# Substitutions in a minibinder designed against a DUF2384 domain-containing protein

The target was a DUF2384 domain-containing protein from Cytophagales.

Target sequence: MNTIVSIPAAAATGMQFVQQVRTGLPTAEAQRQVRQLAVELDLTLGDMSGILATAERTFARQLSADKALALNKSQAERLLLLQLLAAHGLAVFEDQGKFNRWLRRPLPVLQQQSPLQLLDTVTGFRVVDQLLGRMEHGVYS

Starting binder sequence: DILPRRLRFDVELLRLVKRRAEESENGEEELEEAIERAARAFREGAENSVTLRGESISEEEIVSKLRSLLS

Predicted structure:
């Protein structure tokens, strides 16, 4: 029906992240998570800024200021969505490189857009996650 | 050979920092600190990365590569 996530730690991390956004997210932790996801998913600055719905130059200033600036709530929520999607994709493909290549592959079901191109909207995250769910349960999609 | 590609995020970020540093009296020091922070963040991310796990990449090697890619 909906996606069955085989990684409960991702769900626990998600609730922990939501609580941090509501009570205050440590800037250093958020910055580390941005960098870790960029490395794992082979994302450029442009990719990540688009995913976080922030202009590239604004995002660069946010990341590089002498006193690193906190992510706003929208950025923090999108970062959480990306973490969850990355965990789901790795679980489906069982290979980070395969998932990363799939993220960049134009797909007919997406009108020849790549999954990565869709991640600049919350709806796009939902569409891509549903597609991963269908792949995970392909016989009964 | 994969290191320059995996460093694209940080190179793009540091190019913007370098441009701002050229307009600042303390810009060179600020750029060097930014390079060191980026290298440390990258190494920490790589140690936990499935795609880079098992590769021994020192922070000094990453700093050297970042400087090369920025020039």
């Amino acid at each position: 029906m909906n996606t069955i996530v085989s990684i409960p730690a991702a769900a626990a991390t998600g609730m922990q992240f939501v609580q941090q956004v509501r009570t205050g997210l440590p800037t250093a932790e958020a910055q580390r998570q941005v960098r870790q996801l960029a490395v794992e998913l082979d994302l450029t600055l442009g990719d990540m800024s688009g995913i976080l719905a922030t202009a590239e130059r604004t995002f660069a200033r946010q990341l590089s200021a002498d006193k690193a600036l906190a992510l706003n709530k929208s950025q923090a929520e999108r970062l959480l969505l990306l973490q969850l999607l990355a965990a789901h994709g790795l679980a489906v493909f069982e290979d980070q490189g395969k998932f990363n290549r799939w993220l960049r592959r134009p797909l007919p079901v997406l009108q020849q857009q790549s999954p990565l191109q869709l991640l600049d909207t919350v709806t796009g995250f939902r569409v891509v996650d549903q597609l991963l769910g269908r792949m995970e349960h392909g016989v009964y999609s | 050979d994969i290191l320059p590609r995996r460093l694209r995020f940080d190179v793009e970020l540091l190019r913007l920092v370098k441009r701002r540093a050229e307009e600042s009296e303390n810009g060179e020091e600020e750029l060097e600190e930014a390079i060191e922070r980026a290298a440390r963040a990258f190494r920490e991310g790589a140690e936990n990365s499935v795609t880079l796990r098992g590769e021994s990449i020192s922070e000094e090697e990453i700093v050297s590569k970042l400087r090369s890619l920025l020039s």

All structures and effects on binding described here came from computational prediction, and none was measured in a laboratory.

## 1. Mutant E30N

Within the binder, the E30N substitution left predicted affinity about the same. E30, in helix 2, had sat near the like-charged target D66. Asparagine removed that charge but made no steady contact of its own, and binder R6 lost its salt bridge to target D42. Relieving this potential repulsion brought no evident benefit, and the starting design remained the current lead.

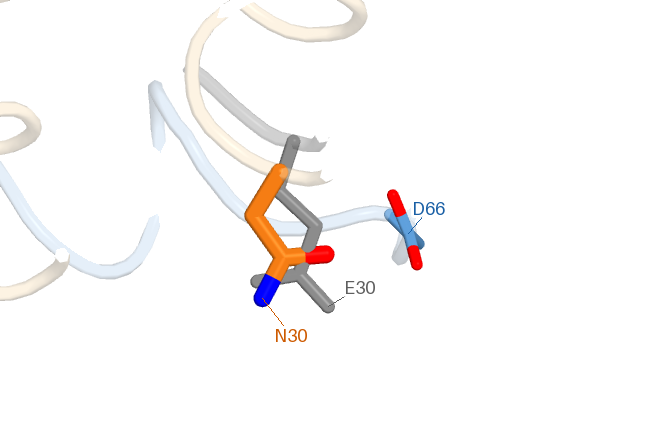
E30N beside target D66, with the old side chain in gray, the new one in orange and the target in blue. In every panel, a dashed line is a polar contact in that particular model; the description keeps to bonds found in a majority of the models.

## 2. Mutant F9L

F9L lowered the binder's predicted affinity. F9, in helix 1, had packed against target R35, A38, T44, L45, M48 and L63, a largely hydrophobic pocket. The mutant could not be placed on the target with confidence, so its contacts were unknown. Leucine is also hydrophobic, but probably filled the pocket less well than the broad aromatic ring. F9 was retained.

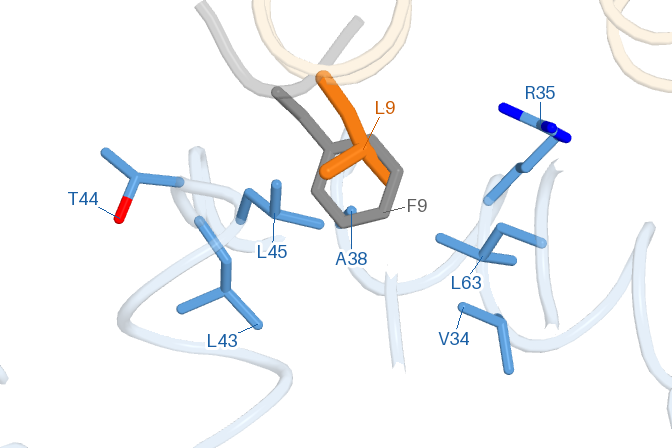
F9L among target V34, R35, A38, L43, T44, L45 and L63.

## 3. Mutant A21V

The A21V mutant was predicted to be a better binder than the current lead. Neither alanine nor valine at this helix 1 position touched the target steadily, although binder L16 gained packing against target E56. The larger side chain may have adjusted how the helix sat, but direct contacts did not explain the gain. A21V was carried forward.

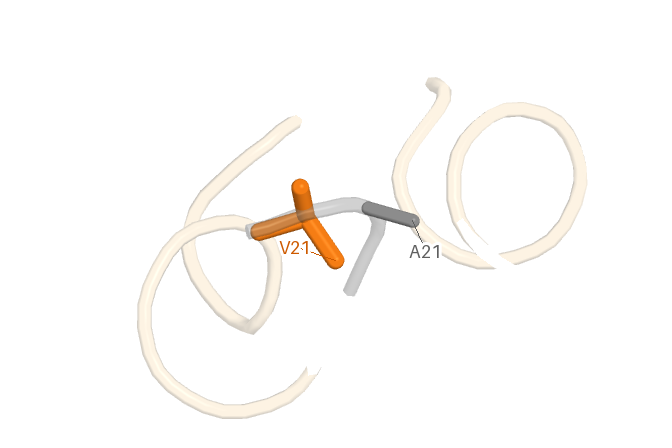
A21V, with no target residue close enough to be drawn.

## 4. Mutant F9Q/V17T/F42M

The F9Q/V17T/F42M mutant was expected to bind far less tightly than the current lead. Binder F9 had filled the hydrophobic pocket, V17 in helix 1 had grazed target S64, and F42 in helix 2 had rested on target V39. No reliable binding mode emerged. A polar amide in the pocket was a plausible cause, but this mutant could not separate the substitutions, and none was kept.

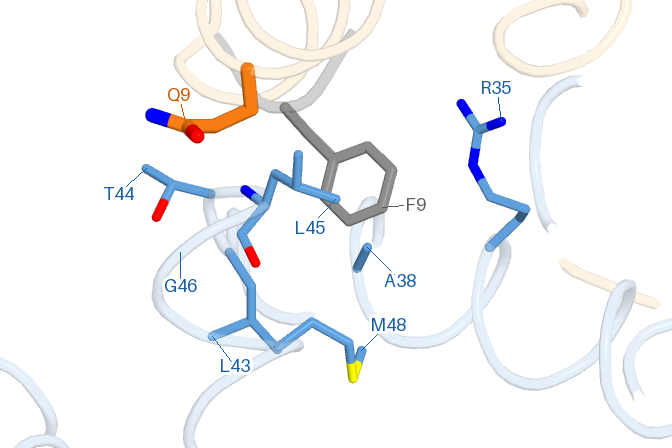
F9Q, with the mutant superimposed on the earlier design's pose, near target R35, A38, L43, T44, L45, G46 and M48.

## 5. Mutant L16H

The L16H substitution increased the binder's modelled affinity for the target. L16, in helix 1, had packed against target E56, R57 and A60. Histidine preserved this packing and added a hydrogen bond to E56. A ring that can both pack and donate a hydrogen bond probably suited this partly charged surface better than a purely aliphatic side chain. The current lead now carried L16H/A21V.

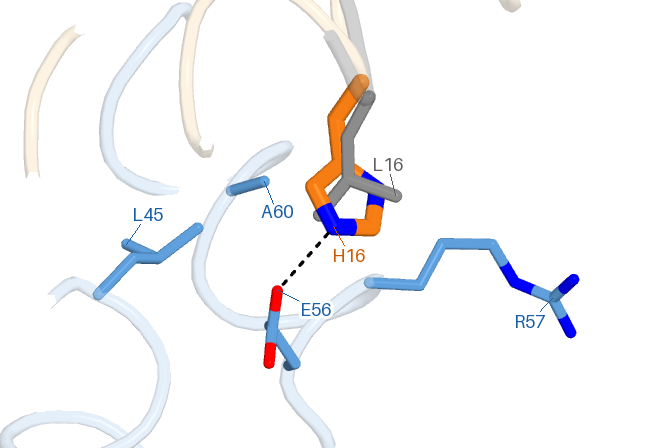
L16H beside target L45, E56, R57 and A60.

## 6. Mutant R8Y/F9Y/L52F

R8Y/F9Y/L52F sharply lowered predicted affinity. In helix 1, R8 had formed a salt bridge with target D42 and packed on target T44, whereas Y8 held no steady contact. Binder Y9 still touched target A38, T44, L45 and M48, but no longer R35 or L63. In the binder's loop, F52 lacked the light contact of L52 with target V39. Binder R5 also lost its salt bridge to D42. Weaker charge pairing and a poorer pocket fit may both have contributed, and the mutant was discarded.

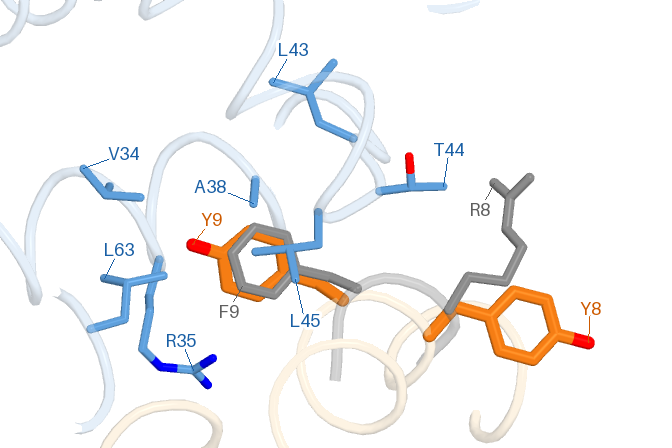
F9Y and R8Y near target V34, R35, A38, L43, T44, L45 and L63.

## 7. Mutant F9Y/A41V/F42P

The F9Y/A41V/F42P mutant was computed to be a much poorer binder than the current lead. Besides F9 in the pocket, it replaced A41 and F42 in helix 2, which had packed on target R35 and V39, respectively. Its position on the target was uncertain. Tyrosine adds a hydroxyl that is costly to bury, and proline tends to break helices, but neither effect was isolated. The current lead was unchanged.

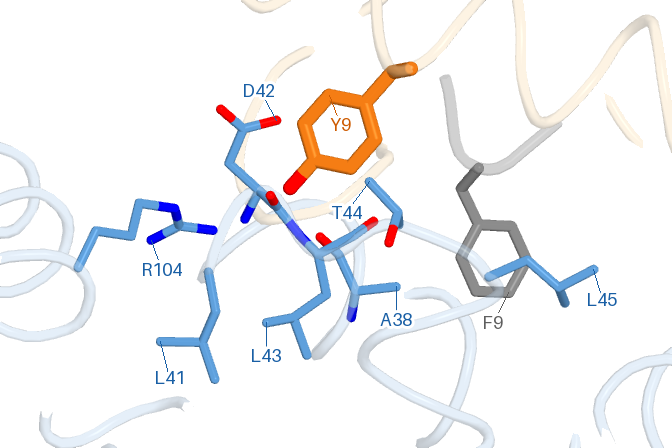
F9Y, with the mutant superimposed on the earlier design's pose, near target A38, L41, D42, L43, T44, L45 and R104.

## 8. Mutant R37E/G45L/N48Y

The R37E/G45L/N48Y mutant was predicted to bind much more weakly than the current lead. All of its substitutions lay in helix 2. Binder R37 had brushed target S64, and E37 made no steady contact. Binder G45 had only grazed target V39, whereas leucine there packed on target R35 and Q36. N48Y exchanged faint contacts with target Q36 and E40 for faint ones with target N2 and I4.

Meanwhile, binder R6, R8 and F9 lost packing on target D42, T44 and R35, respectively. Added bulk on helix 2 may have unseated helix 1, although no single substitution could be blamed. None was retained.

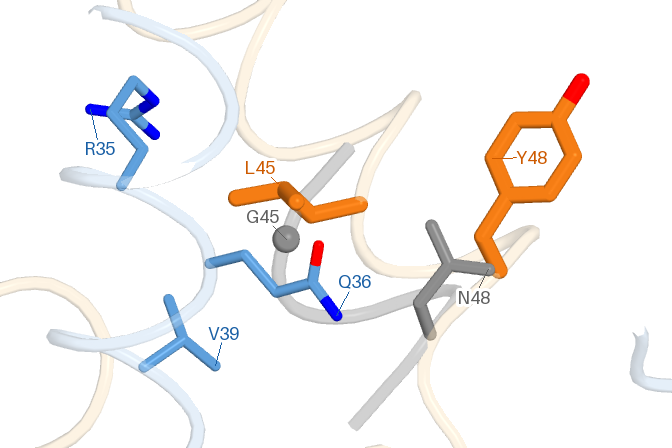
G45L and N48Y near target R35, Q36 and V39.

## 9. Mutant F9Q

On its own, the F9Q substitution greatly decreased predicted affinity. The packing of binder F9 in the pocket gave way to a complex that could not be modelled confidently. Glutamine is polar and flexible, and was probably a poor match for target A38, L45, M48 and L63. This substitution could therefore have sufficed to cause the loss in mutant 4. F9 was again retained.

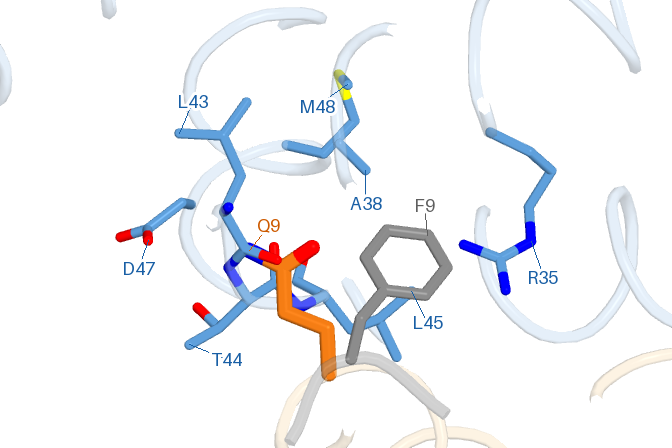
F9Q, with the mutant superimposed on the earlier design's pose, near target R35, A38, L43, T44, L45, D47 and M48.

## 10. Mutant S56K

S56K kept modelled affinity essentially unchanged. Position 56 lay in a binder loop, and neither serine nor lysine made steady contact with the target. The added positive charge apparently had no partner within reach, and the substitution was not adopted.

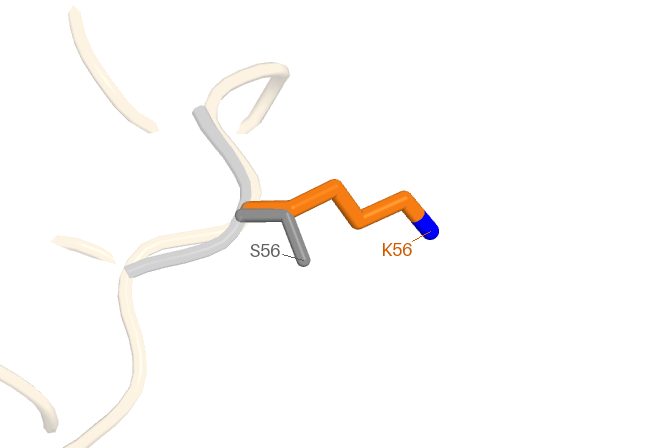
S56K, with no target residue close enough to be drawn.

## 11. Mutant G45F

The G45F mutant was predicted to be a far worse binder than the current lead. Where glycine in helix 2 had lightly touched target V39, phenylalanine packed on target R35, Q36 and V39. Binder E12 and H16 gained packing on target T44 and L45, respectively, and binder R37 formed a salt bridge with target D66.

However, binder R6 lost both its packing and its salt bridge with target D42, and binder F9 lost target R35. As with leucine in mutant 8, a large side chain here seemed to gain local contacts at the expense of those on helix 1. G45F was discarded.

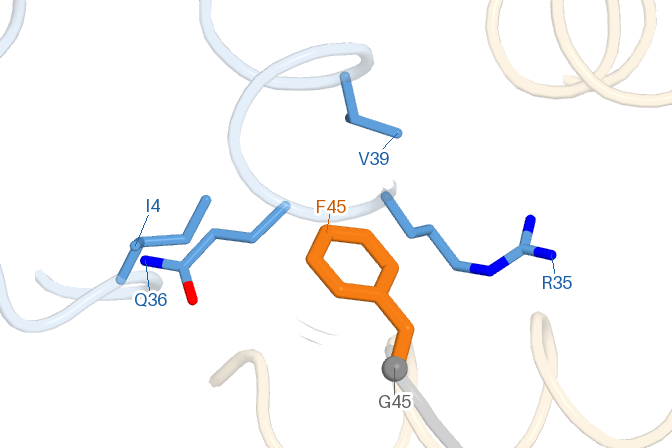
G45F, with the previous binder superimposed on the new pose, near target I4, R35, Q36 and V39.

## 12. Mutant F9W

The F9W mutant was expected to bind far less tightly than the current lead. Tryptophan kept most of the pocket contacts of F9, exchanging target R35 for V34, but the binder shifted on the target. Binder R6 lost its hydrogen bond to the target V39 backbone and its packing and salt bridge with target D42. The larger ring probably fitted only by displacing helix 1, suggesting that the pocket selected for shape as well as hydrophobicity. F9W was not kept.

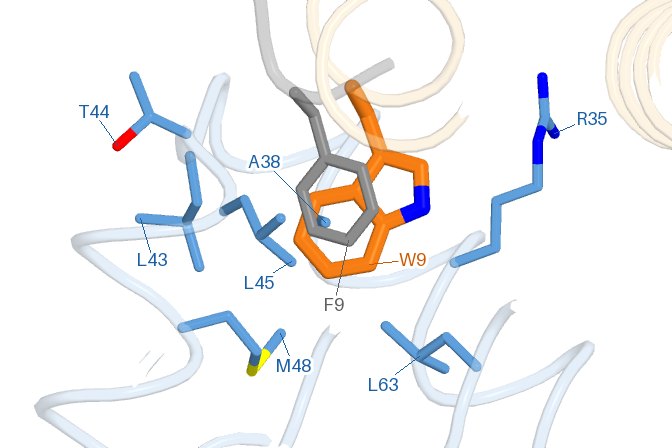
F9W among target R35, A38, L43, T44, L45, M48 and L63.

## 13. Mutant R8Q/S49N/L52M

Together, the R8Q/S49N/L52M substitutions greatly decreased computed affinity. Binder Q8 lacked the salt bridge of R8 to target D42 and only brushed target T44. In the binder's loop, S49 had hydrogen-bonded to target E40, whereas N49 merely packed on target V39 and E40. M52, like L52, touched V39 only lightly, and binder V50 lost its packing on target Q96. The loss of polar interactions with the acidic D42 and E40 was a likely cause, although their shares were unresolved. The current lead was retained.

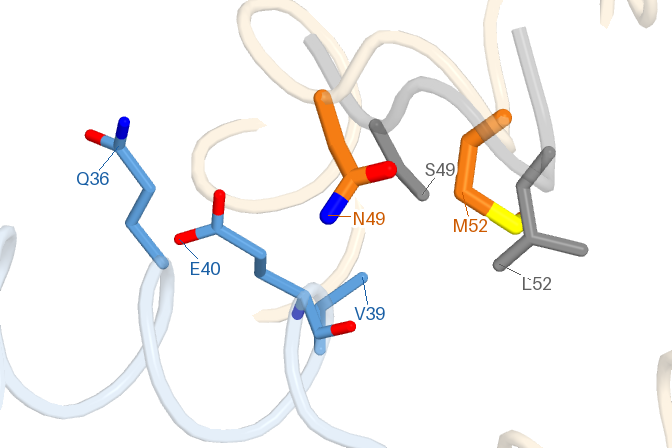
S49N and L52M near target Q36, V39 and E40.

## 14. Mutant A41Y/F42V/A46L

A41Y/F42V/A46L strongly reduced predicted affinity. On helix 2, Y41 extended the contact of A41 with target R35 to Q31 and R32. V42 scarcely reached target V39, on which F42 had packed, while L46 turned the marginal contact of A46 with V39 into packing. Binder F9 gained target L43, but binder R5 lost its salt bridge to target D42 and binder V50 lost target Q96. Redistributing bulk along this helix apparently disturbed the wider fit, and none of the substitutions was carried forward.

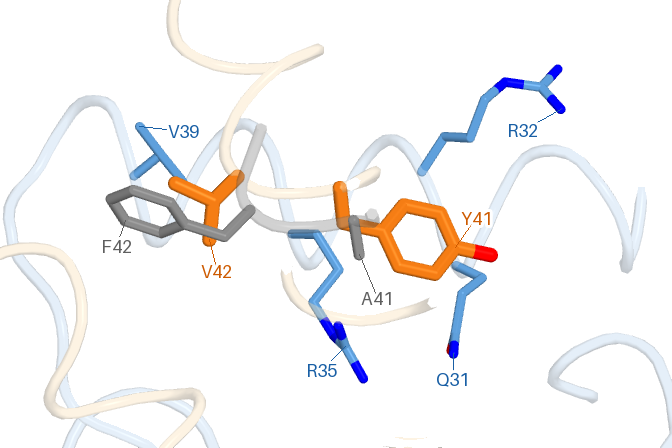
A41Y and F42V near target Q31, R32, R35 and V39.

## 15. Mutant F42L

The F42L mutant was modelled as a much weaker binder than the current lead. Unlike F42, leucine at this helix 2 position made no steady contact with target V39. Binder R6 also lost its hydrogen bond to the V39 backbone and its packing and salt bridge with target D42. The aromatic ring may thus have both covered V39 and supported the neighbouring R6 interactions. F42 was retained.

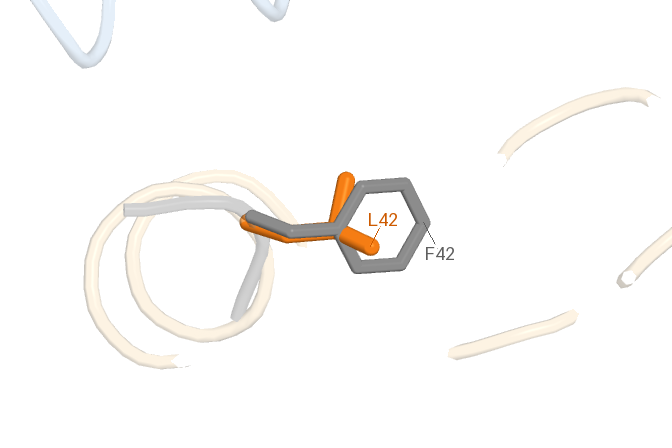
F42L, with the previous binder superimposed on the new pose and no target residue close enough to be drawn.

## 16. Mutant R6A

The R6A mutant was predicted to bind less tightly than the current lead. R6, in helix 1, had hydrogen-bonded to the target V39 backbone and both packed and formed a salt bridge with target D42. Alanine, short and uncharged, made none of these contacts, which probably accounted for the decline. Binder R8 also lost target T44, and binder V50 and T51 lost target Q96. New packing of binder R37 on target D66 and binder L52 on target V39 did not compensate, and R6 was kept.

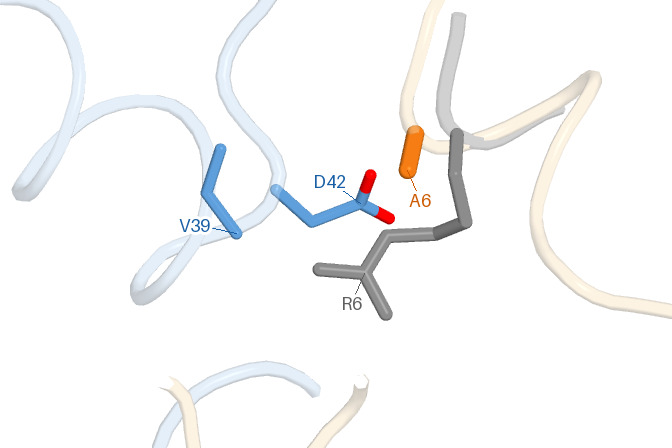
R6A beside target V39 and D42.

## 17. Mutant L13F/G45A/N48K

The L13F/G45A/N48K substitutions increased the binder's predicted affinity. In helix 1, L13 had packed on target A60 and L63, and phenylalanine extended this to target L45 and S64. In helix 2, A45 packed on target R35, Q36 and V39, where glycine had only grazed V39. Binder K48, like N48, remained in marginal contact with target Q36 and E40.

The ring at position 13 may have covered more hydrophobic surface, and the methyl at position 45 may have filled a space too small for leucine or phenylalanine. No substitution was tested alone, so the gain belonged to the set, which was carried forward.

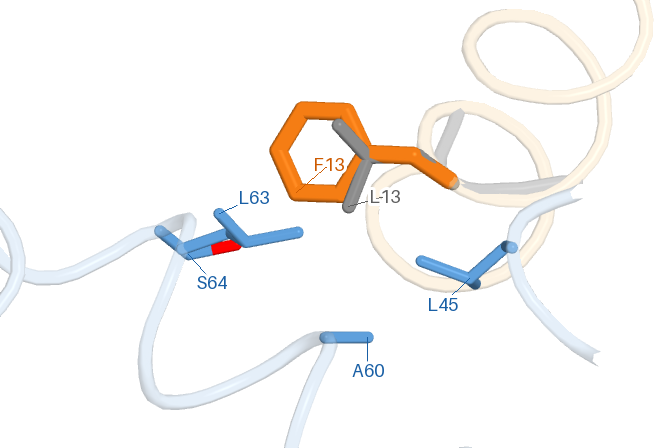
L13F beside target L45, A60, L63 and S64.

## Final design

The best design overall carried L13F/L16H/A21V/G45A/N48K. It was predicted to bind far better than the starting design, and its interface was modelled with confidence.

Final binder sequence: DILPRRLRFDVEFLRHVKRRVEESENGEEELEEAIERAARAFREAAEKSVTLRGESISEEEIVSKLRSLLS

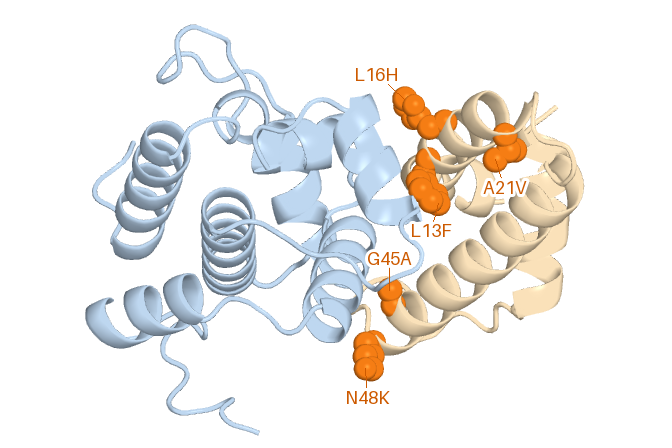
The whole final complex, with the target in pale blue, the binder in pale orange and side chains that differ from the start as orange spheres.

## What the predictions favored

The predictions favored phenylalanine at binder position 9, in the pocket formed by target R35, A38, T44, L45, M48 and L63. Leucine, glutamine and tryptophan each fared worse alone, as did both combinations containing tyrosine. Further along helix 1, the preferred design placed an aromatic ring at position 13 over target L45, A60 and L63, and a histidine at position 16 that hydrogen-bonded to target E56. Valine at position 21 helped without touching the target.

Charged and polar contacts surrounded this core. Binder R5, R6 and R8 paired with target D42, binder D10 paired with target R35, and the loop residues S49 and V50 hydrogen-bonded to target E40. Of these binder residues, only R6 was tested alone. On helix 2, the models favored phenylalanine at position 42 against target V39 and a small residue at position 45, with alanine in the best design.

The predictions argued against altering F9, shrinking F42, removing the arginines around target D42 or placing bulky side chains at binder position 45. New contacts did not improve predicted binding in mutants that also gave up those of binder R6 or F9, and charge changes at the peripheral binder positions 30 and 56 made little difference.